# Side-chain swaps in an antibody Fv against a Clostridiaceae ATP-cone domain-containing protein

Target, an ATP-cone domain-containing protein from Clostridiaceae: MKIIKKDGRIQDLEVEKIKNSIWGASKDSNTIINESDLKILTNRVIKIVTEIRGRDGITSSYEVQAIIIESLYKDGFKRIANAYLRY

Starting Fv, numbered sequentially along each chain: VH: QVQLVQSGGGLVQPGGSLRVSCAASGFTLSGYYMDWVRQAPGKGFEWVGRSFQMRLYSTTEYAASVRGRFTISRHTSEDLLYLELNTVKTEDTAVYFCAREFLELDSSGSPLDLFEIWGQGTMVTVSS VL: DIQMTQSPSSVSASVGDRVIITCRASQGISSYLAWYQQKPGRAPRLLIYDASTLYSGVPSRFSGRGSGTEFTLTINSLQPEDFATYYCQQFYKLPWTFGGGTKVEIK

The two are predicted to dock like this:
């Protein structure tokens, strides 16, 4: 899976970068998220993107961001989702 | 406890219709891929269909044998998954299971699209 | 569609025996294979995923291996509670397909 960054560069989509991005938003919102919930959220984002684009497909930073935000709202992490929106 | 509790089913005549229900307990259906899988008496399993629904994204897939006759739907506020069987045939006689797909990734970061949690099953009998 | 063929269709064995069940795919599926156990009148239970990884709570006497087109489930020391039918399932591509099952009977 590849990702088009906001500056137009193409990179490999890295699971750890998604996980770290959600963790950073958690810290920015002063909301505690446990490792289990973080794993579930991260894995859901990857599953959705892979189903939309295919295993060897190309996604974008904007698409991934939208999926992260909706996943956070769905799981009740409204404060984290709102912090994520400000990026 | 995470579980899937099924209801509905029973006897239906060929060409008739029936609804089978699946209730999530201990988790929210939204954001999970959910499947229907059936098992004819004394036989193995046949995948029936797959559903995913979130506000921005939804998809439904059907096995060729049921496409156009069966419908998968959800009642999101009640955490209910439905299978509507329409224009049923005798070969639709089976125990129908709902299942929640696993949310694990393999070592390469690819999804594992298999069934972690199963409902108890609901018998549907199509007979005159 | 990917056809999954299991063998044997049934086996009769004693407590303590080693049982080996084979599953073959009609095309390469990498390691995208799961094993389920089903007892009479009950829903299936996940045993092994990704061909060889043991699901949480599954006894270590169960093991899986294989890649590509040929896979095995091994029960190293059969216990009375292992009487059941075992199914493989590929999750490489839709439609998801299952093997025909292997019934394990305890003597």
């Amino acid at each position: 899976m590849k990702i088009i960054k906001k500056d137009g560069r193409i990179q490999d989509l890295e699971v750890e970068k998604i996980k770290n991005s959600i963790w950073g938003a958690s810290k920015d919102s002063n909301t505690i998220i446990n490792e289990s919930d973080l794993k579930i959220l991260t894995n859901r984002v990857i599953k959705i993107v892979t189903e939309i684009r295919g295993r060897d497909g190309i996604t974008s930073s904007y698409e991934v961001q939208a999926i992260i935000i909706e996943s956070l709202y769905k799981d009740g992490f409204k404060r984290i989702a709102n912090a994520y929106l400000r990026y | 406890q995470v579980q899937l509790v099924q209801s509905g089913g029973g006897l239906v005549q060929p060409g008739g219709s029936l609804r089978v229900s699946c209730a999530a307990s201990g988790f929210t259906l939204s954001g999970y891929y959910m499947d229907w899988v059936r098992q004819a008496p004394g036989k193995g399993f046949e995948w029936v269909g797959r559903s995913f629904q979130m506000r921005l994204y939804s998809t439904t897939e059907y096995a060729a044998s049921v496409r156009g006759r069966f419908t998968i739907s959800r009642h999101t506020s009640e955490d209910l998954l439905y299978l509507e069987l329409n224009t049923v045939k005798t070969e639709d006689t089976a125990v129908y299971f709902c299942a929640r797909e696993f949310l694990e990734l393999d070592s390469s970061g690819s999804p594992l699209d298999l069934f972690e949690i199963w409902g108890q099953g609901t018998m549907v009998t199509v007979s005159s | 569609d990917i056809q999954m063929t299991q063998s044997p269709s049934s086996v009769s064995a004693s407590v303590g025996d080693r049982v080996i069940i084979t599953c073959r795919a009609s095309q390469g599926i990498s390691s995208y294979l799961a094993w389920y156990q089903q007892k009479p009148g009950r829903a299936p239970r996940l045993l092994i995923y990704d061909a060889s990884t043991l699901y949480s709570g599954v006894p270590s006497r169960f093991s899986g291996r294989g890649s590509g087109t040929e896979f095995t489930l091994t029960i190293n020391s059969l216990q009375p509670e292992d009487f059941a039918t075992y199914y493989c399932q590929q999750f490489y591509k839709l439609p998801w397909t299952f093997g025909g099952g292997t019934k394990v009977e305890i003597k």

Every structure, and every gain, loss or lack of change in binding, is a computed estimate rather than a measurement.

## Step 1: heavy F102Y + light Y92Q

Heavy F102Y + light Y92Q gives a better predicted binder, which becomes the working design. In CDR-L3, light Y92 only grazes target R55, a loop residue, whereas Q92 hydrogen-bonds to it through the backbone. Position 102, in CDR-H3, stays marginal to target K47. Elsewhere, heavy Y57 gains packing on target I48 and heavy L112 a backbone hydrogen bond to target K47. These new contacts may explain the gain, though neither swap is tested alone.

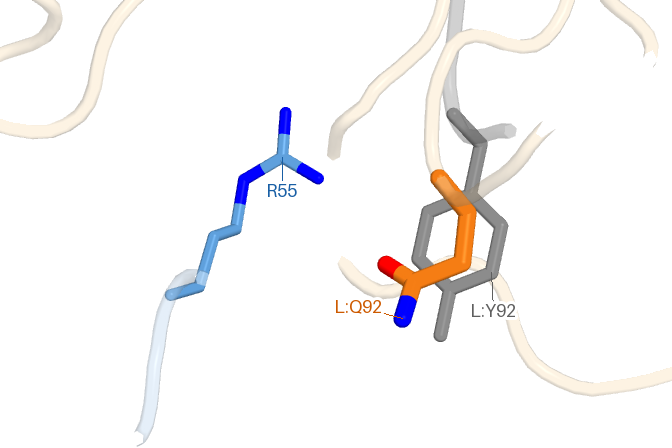
Light Y92Q beside target R55, with the old side chain gray, the new one orange and the target blue. Only one of the repeated predictions is pictured each time, with dashes for its possible hydrogen bonds; some don't hold up in repeat predictions, and the text doesn't count them.

## Step 2: heavy G31N + E101G

In terms of predicted binding, heavy G31N + E101G is a long way behind the working design and is dropped. Heavy G31, in CDR-H1, makes a backbone hydrogen bond to target R44, while heavy E101, in CDR-H3, packs against target K47 and forms a salt bridge with it. Glycine cannot pair with that lysine, which is a plausible cost, but the variant has no reliable pose in which to check.

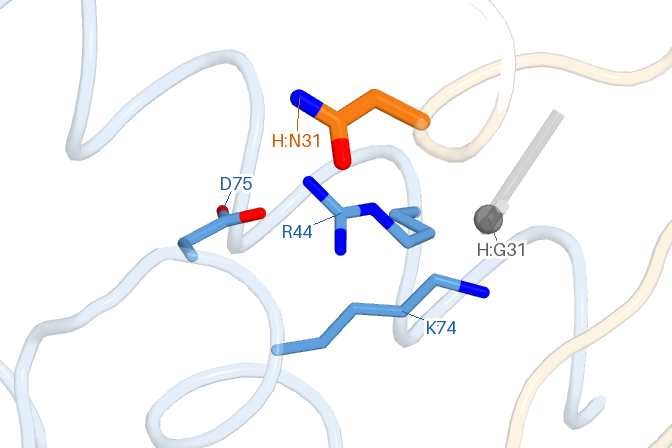
Heavy G31N with target R44, K74 and D75.

## Step 3: heavy Y33V + D113G

With heavy Y33V + D113G, the Fv is expected to bind far less avidly, so the pair is discarded. Heavy Y33, in CDR-H1, lies against target K47 and E51. Heavy D113, in CDR-H3, forms salt bridges with target K47 and R55, although it sits near the like-charged E51. Shrinking both side chains may leave this helical patch poorly covered, but the new complex cannot be modelled with confidence.

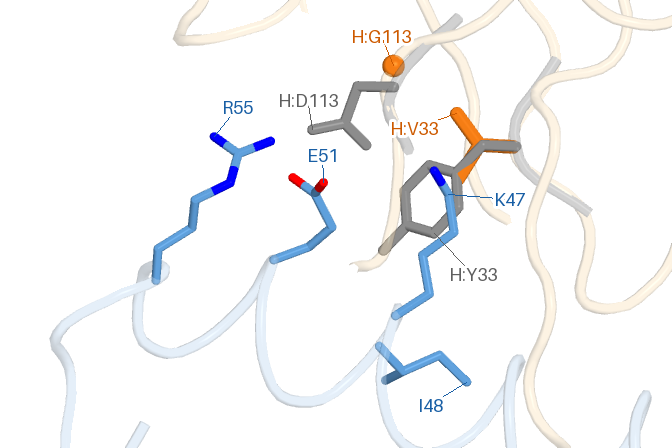
Heavy D113G and Y33V, laid onto the earlier design's pose, with target K47, I48, E51 and R55.

## Step 4: heavy D113W

With heavy D113W, the computed affinity falls sharply, and the working design stands. The swap replaces the aspartate that bridges target K47 and R55 with a large, neutral ring, removing both salt bridges along with the unfavorable charge near target E51. No dependable pose emerges, so contacts cannot show why this Fv fails to accommodate the exchange.

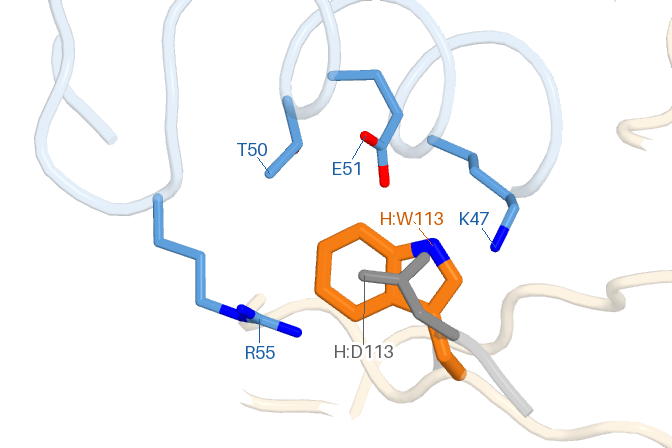
Heavy D113W, laid onto the earlier design's pose, with target K47, T50, E51 and R55.

## Step 5: heavy L56K + G109V

Incorporating heavy L56K + G109V is predicted to reduce affinity greatly, and neither swap is kept. Heavy L56, in CDR-H2, rests on target E70 and hydrogen-bonds to it through the backbone; heavy G109, in CDR-H3, only brushes target V15 and I46. Lysine might seem a good partner for E70, while valine could restrict a loop that relies on glycine's flexibility. The pose is too uncertain to test either idea.

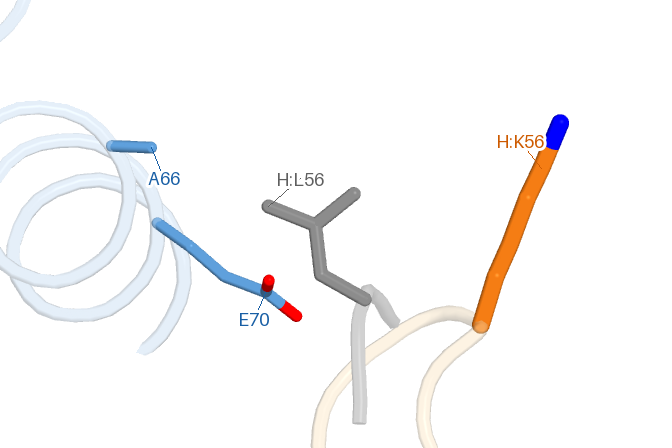
Heavy L56K, laid onto the earlier design's pose, with target A66 and E70.

## Step 6: heavy M54H + L105N

Adding heavy M54H + L105N should make predicted binding weaker, so the working design is retained. Heavy M54, in CDR-H2, packs on target I48, E70 and K74, but in a shifted pose H54 meets target I40 instead. In CDR-H3, heavy L105 covers target V15, N43 and I46, of which N105 keeps only V15. Heavy R55 picks up target D75, while heavy S30 and G31 lose their backbone hydrogen bonds to the target. Polar replacements probably suit these partly hydrophobic sites poorly.

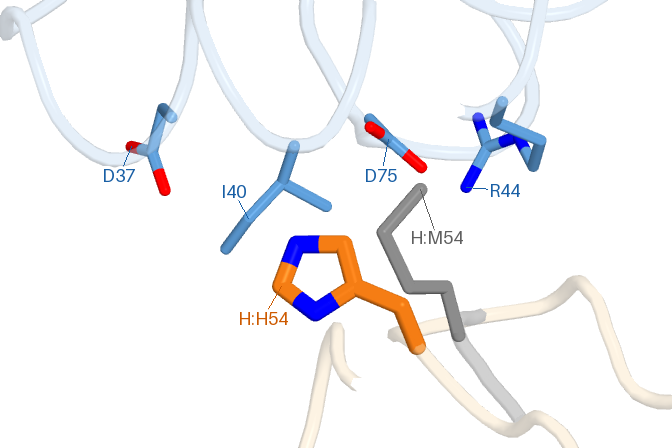
Heavy M54H, with the old binder laid onto the new pose, near target D37, I40, R44 and D75.

## Step 7: heavy G31W + light F91Y

Heavy G31W + light F91Y yields a stronger predicted binder and is carried forward. Heavy W31 keeps the glycine's backbone hydrogen bond to target R44 and adds packing on target D37, I40, D75 and F77. Light position 91, in CDR-L3, makes the same backbone bond to target R55 as before. Heavy Y33 gains a hydrogen bond to target E51, though heavy E101 and L103 stop packing on target K47. The surface newly covered by tryptophan is the likeliest benefit, but the swaps are not separated.

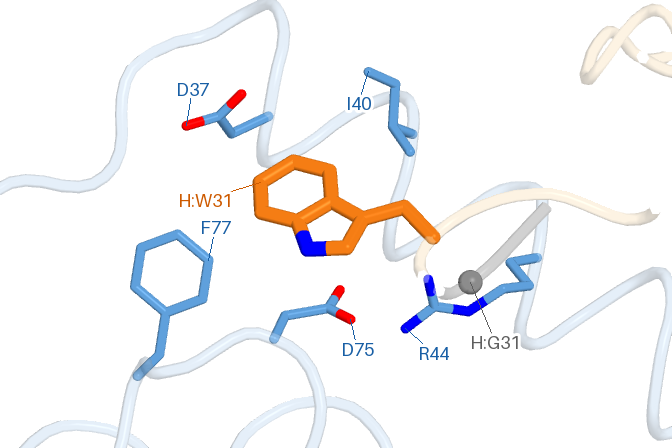
Heavy G31W, with the old binder laid onto the new pose, among target D37, I40, R44, D75 and F77.

## Step 8: heavy M54F + L103F + E104D

For modelled binding, heavy M54F + L103F + E104D is a large setback and is rejected. Heavy F54 keeps target I48 and E70 but trades K74 for I67. In CDR-H3, heavy F103 packs on target I40, N43 and R44 as leucine does, yet loses the backbone hydrogen bond to N43. Heavy D104 retains the salt bridge to target K39 and adds a bond to N43. Heavy S30 and W31 lose their backbone bonds to target K74 and R44, suggesting that the bulkier rings may displace CDR-H1.

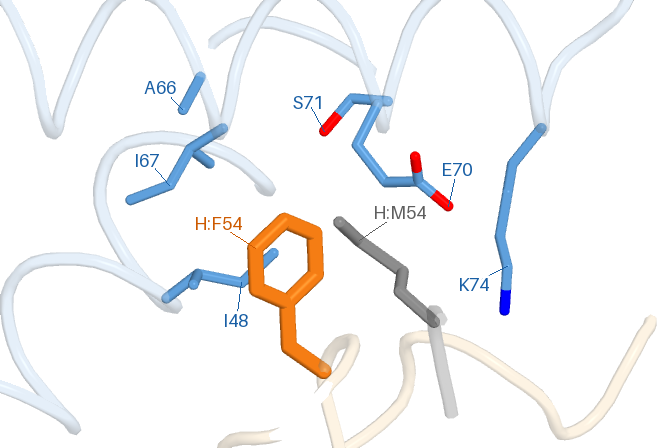
Heavy M54F with target I48, A66, I67, E70, S71 and K74.

## Step 9: heavy L56E + E101D

With heavy L56E + E101D, the Fv is expected to bind about as before, and the working design is unchanged. Heavy E56 packs on target E70 as leucine does and adds a backbone hydrogen bond, despite bringing two acids together. Heavy D101 preserves the salt bridge to target K47. The main contacts survive, which probably explains the tolerance.

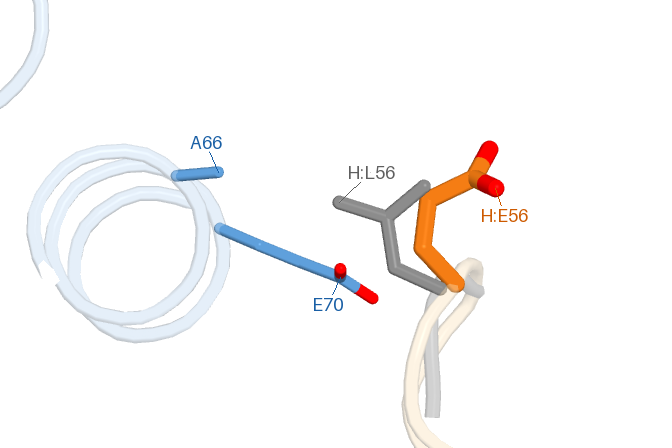
Heavy L56E with target A66 and E70.

## Step 10: heavy Y33E + Q53D

With heavy Y33E + Q53D, predicted affinity drops, and the pair is set aside. Heavy E33 still packs on target K47 and gains a salt bridge to target R44, but gives up the tyrosine's packing and hydrogen bond at target E51. In CDR-H2, heavy D53 keeps the backbone bond to target K74 and adds packing, a salt bridge there and a backbone bond to R44. The new charge pairs apparently do not repay the lost aromatic contacts, which include heavy F52 on target R44 and K74.

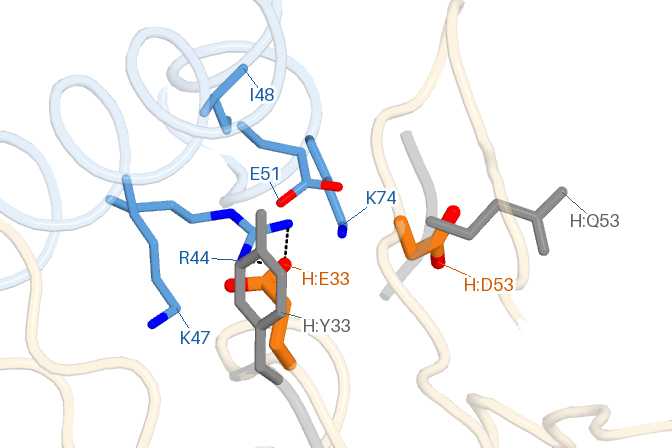
Heavy Y33E and Q53D with target R44, K47, I48, E51 and K74.

## Step 11: heavy L105P

Incorporating heavy L105P cuts the computed affinity severely, so leucine stays. Of target V15, N43 and I46, proline retains only N43, abandoning both hydrophobic partners, and it may also distort CDR-H3. Farther away, heavy W31 slips off target D37 and F77. Together with the pair containing heavy L105N, this suggests that the site needs a hydrophobic side chain with leucine's reach.

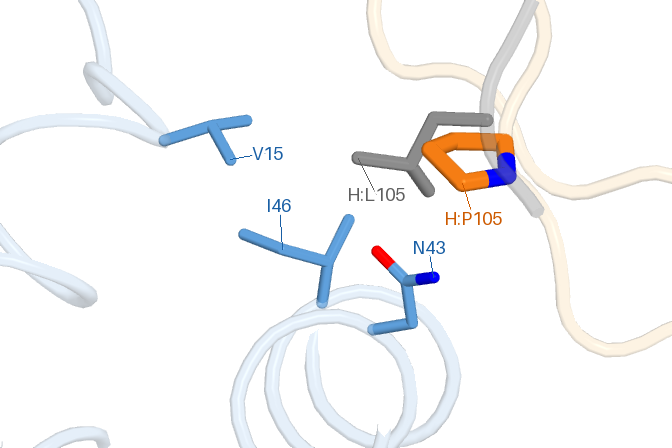
Heavy L105P with target V15, N43 and I46.

## Step 12: heavy Y33A

Adding heavy Y33A should weaken modelled binding, and it is not adopted. Alanine hardly reaches target K47 and loses the packing and hydrogen bond at target E51. Heavy F52 takes up contact with both residues, while heavy W31 loses target D37, F77 and its backbone bond to R44. The tyrosine thus appears to contribute directly and to help position its neighbors.

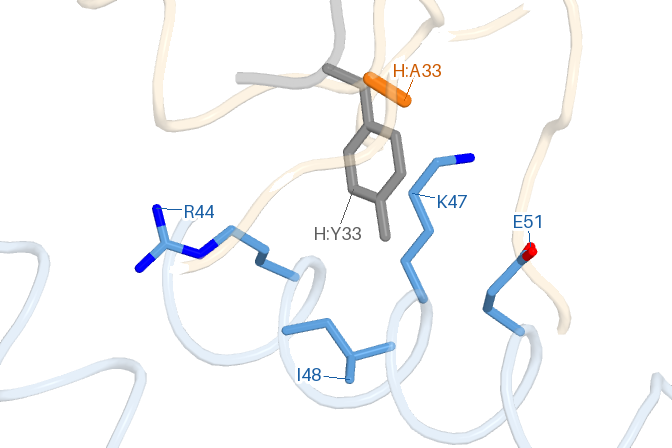
Heavy Y33A with target R44, K47, I48 and E51.

## Step 13: heavy L56R + E104Y + L112S

Heavy L56R + E104Y + L112S makes a much poorer predicted binder and is discarded. Heavy R56 exchanges packing on target E70 for a backbone hydrogen bond, without forming a salt bridge. Heavy Y104 loses the salt bridge to target K39 and only skims target N43. Heavy S112, in CDR-H3, keeps the backbone bond to target K47. The lost K39 pairing is a plausible cause, but the other swaps may share the cost.

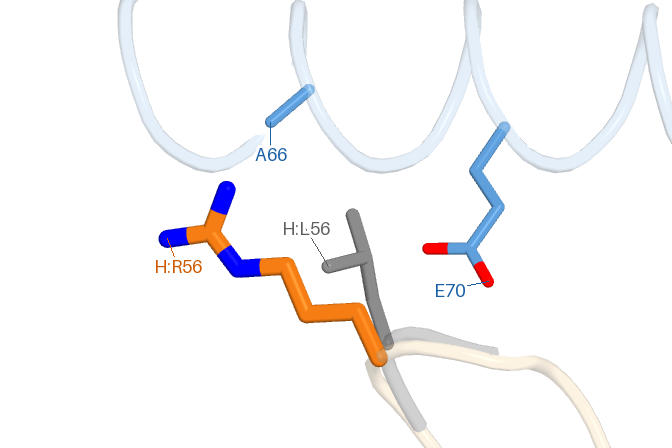
Heavy L56R with target A66 and E70.

## Step 14: heavy D113W

In terms of predicted binding, heavy D113W is an improvement and joins the working design. Tryptophan gives up the salt bridges to target K47 and R55 but packs on both residues and on target T50. A hydrogen bond to target E51 replaces the like-charge encounter. The same swap fares very badly in step 4, and the only sequence difference is heavy G31W + light F91Y. That pair may steady a pose with room for the ring.

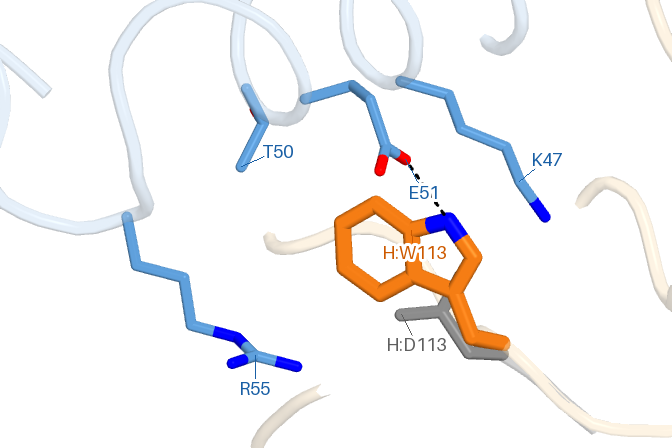
Heavy D113W with target K47, T50, E51 and R55.

## Step 15: heavy Y57G + P111E

With heavy Y57G + P111E, the Fv is predicted to bind much less avidly, and both swaps are dropped. Heavy Y57, in CDR-H2, covers target I48, E51 and I52; heavy P111, in CDR-H3, lies on target K47 and T50. Losing both rings presumably removes packing and loosens the loops, whatever attraction glutamate might have for K47. No trustworthy pose is available to confirm this.

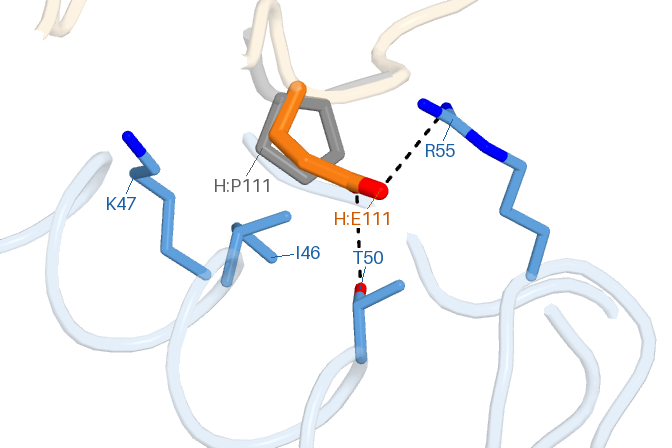
Heavy P111E with target I46, K47, T50 and R55.

## Step 16: heavy Y102F + E116D + light W96F

With heavy Y102F + E116D + light W96F, the computed affinity rises, and all three enter the working design. Heavy 102 returns to its original phenylalanine and still only grazes target K47. Heavy 116, in CDR-H3, and light 96, in CDR-L3, have no persistent target contact before or after. Heavy Y33 recovers packing and a hydrogen bond at target E51, while heavy R55 loses its backbone bond to target E70. Direct contacts do not explain the gain, which may arise from loop positioning.

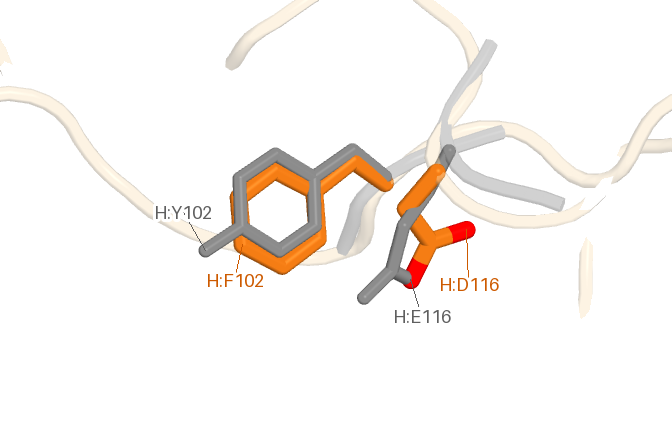
Heavy Y102F and E116D, with no target residue close enough to be drawn.

## Step 17: light Q92D

Incorporating light Q92D leaves predicted affinity about the same, so glutamine is retained. Aspartate keeps the backbone hydrogen bond to target R55 and adds a salt bridge to it. The cost of stripping water from the charges may offset their attraction.

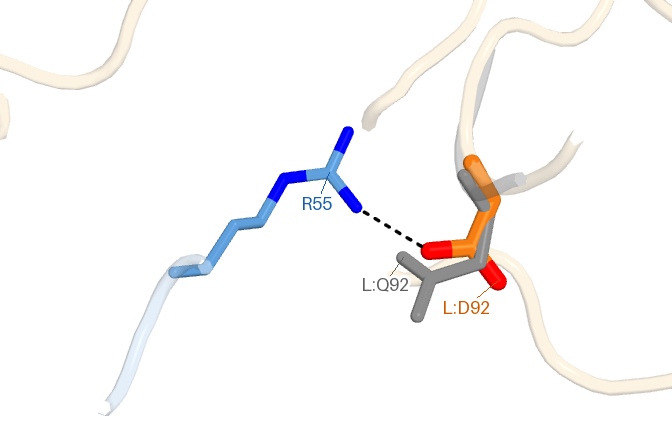
Light Q92D with target R55.

## The final design and the target's preferences

The best design is that of step 16, which has a confidently modelled interface and is predicted to bind far better than the starting Fv. It carries heavy G31W + D113W + E116D and light F91Y + Y92Q + W96F.

Final sequence: VH: QVQLVQSGGGLVQPGGSLRVSCAASGFTLSWYYMDWVRQAPGKGFEWVGRSFQMRLYSTTEYAASVRGRFTISRHTSEDLLYLELNTVKTEDTAVYFCAREFLELDSSGSPLWLFDIWGQGTMVTVSS VL: DIQMTQSPSSVSASVGDRVIITCRASQGISSYLAWYQQKPGRAPRLLIYDASTLYSGVPSRFSGRGSGTEFTLTINSLQPEDFATYYCQQYQKLPFTFGGGTKVEIK

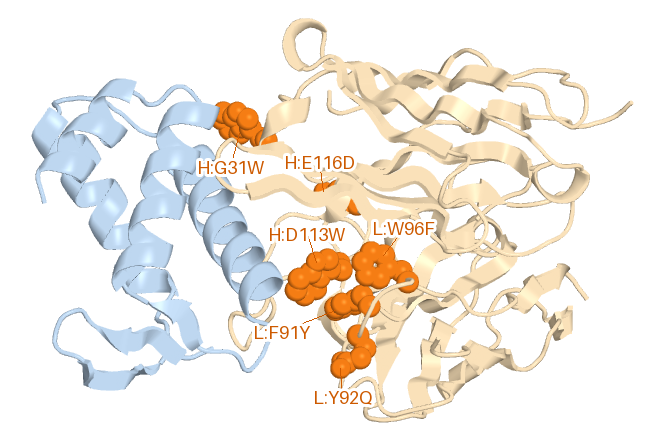
The whole final complex, with the target pale blue, the binder pale orange and side chains that differ from the start as orange spheres.

The predictions favor aromatic cover of the target's helices, with polar contacts built in. Around target K47, T50 and E51, this means tyrosine at heavy 33 and tryptophan at heavy 113, each hydrogen-bonded to E51, although that tryptophan helps only once heavy W31 and light Y91 are present. Heavy W31 covers the patch around target I40 and F77, and heavy Y57 covers target I48 and I52. Hydrophobic side chains are preferred at heavy 105, where leucine reaches target V15 and I46, and apparently at heavy 54, where methionine fits against target I48 and I67.

The favored designs also keep acids at heavy 101 and 104, paired with target K47 and K39, and backbone hydrogen bonds from light 91 and 92 to target R55. Extra salt bridges bring no evident predicted gain. The predictions argue most directly against alanine at heavy 33 and proline at heavy 105. More tentatively, since the swaps come in groups, they disfavor basic residues at heavy 56, added bulk at heavy 54 and 103, and loss of the rings at heavy 57 and 111.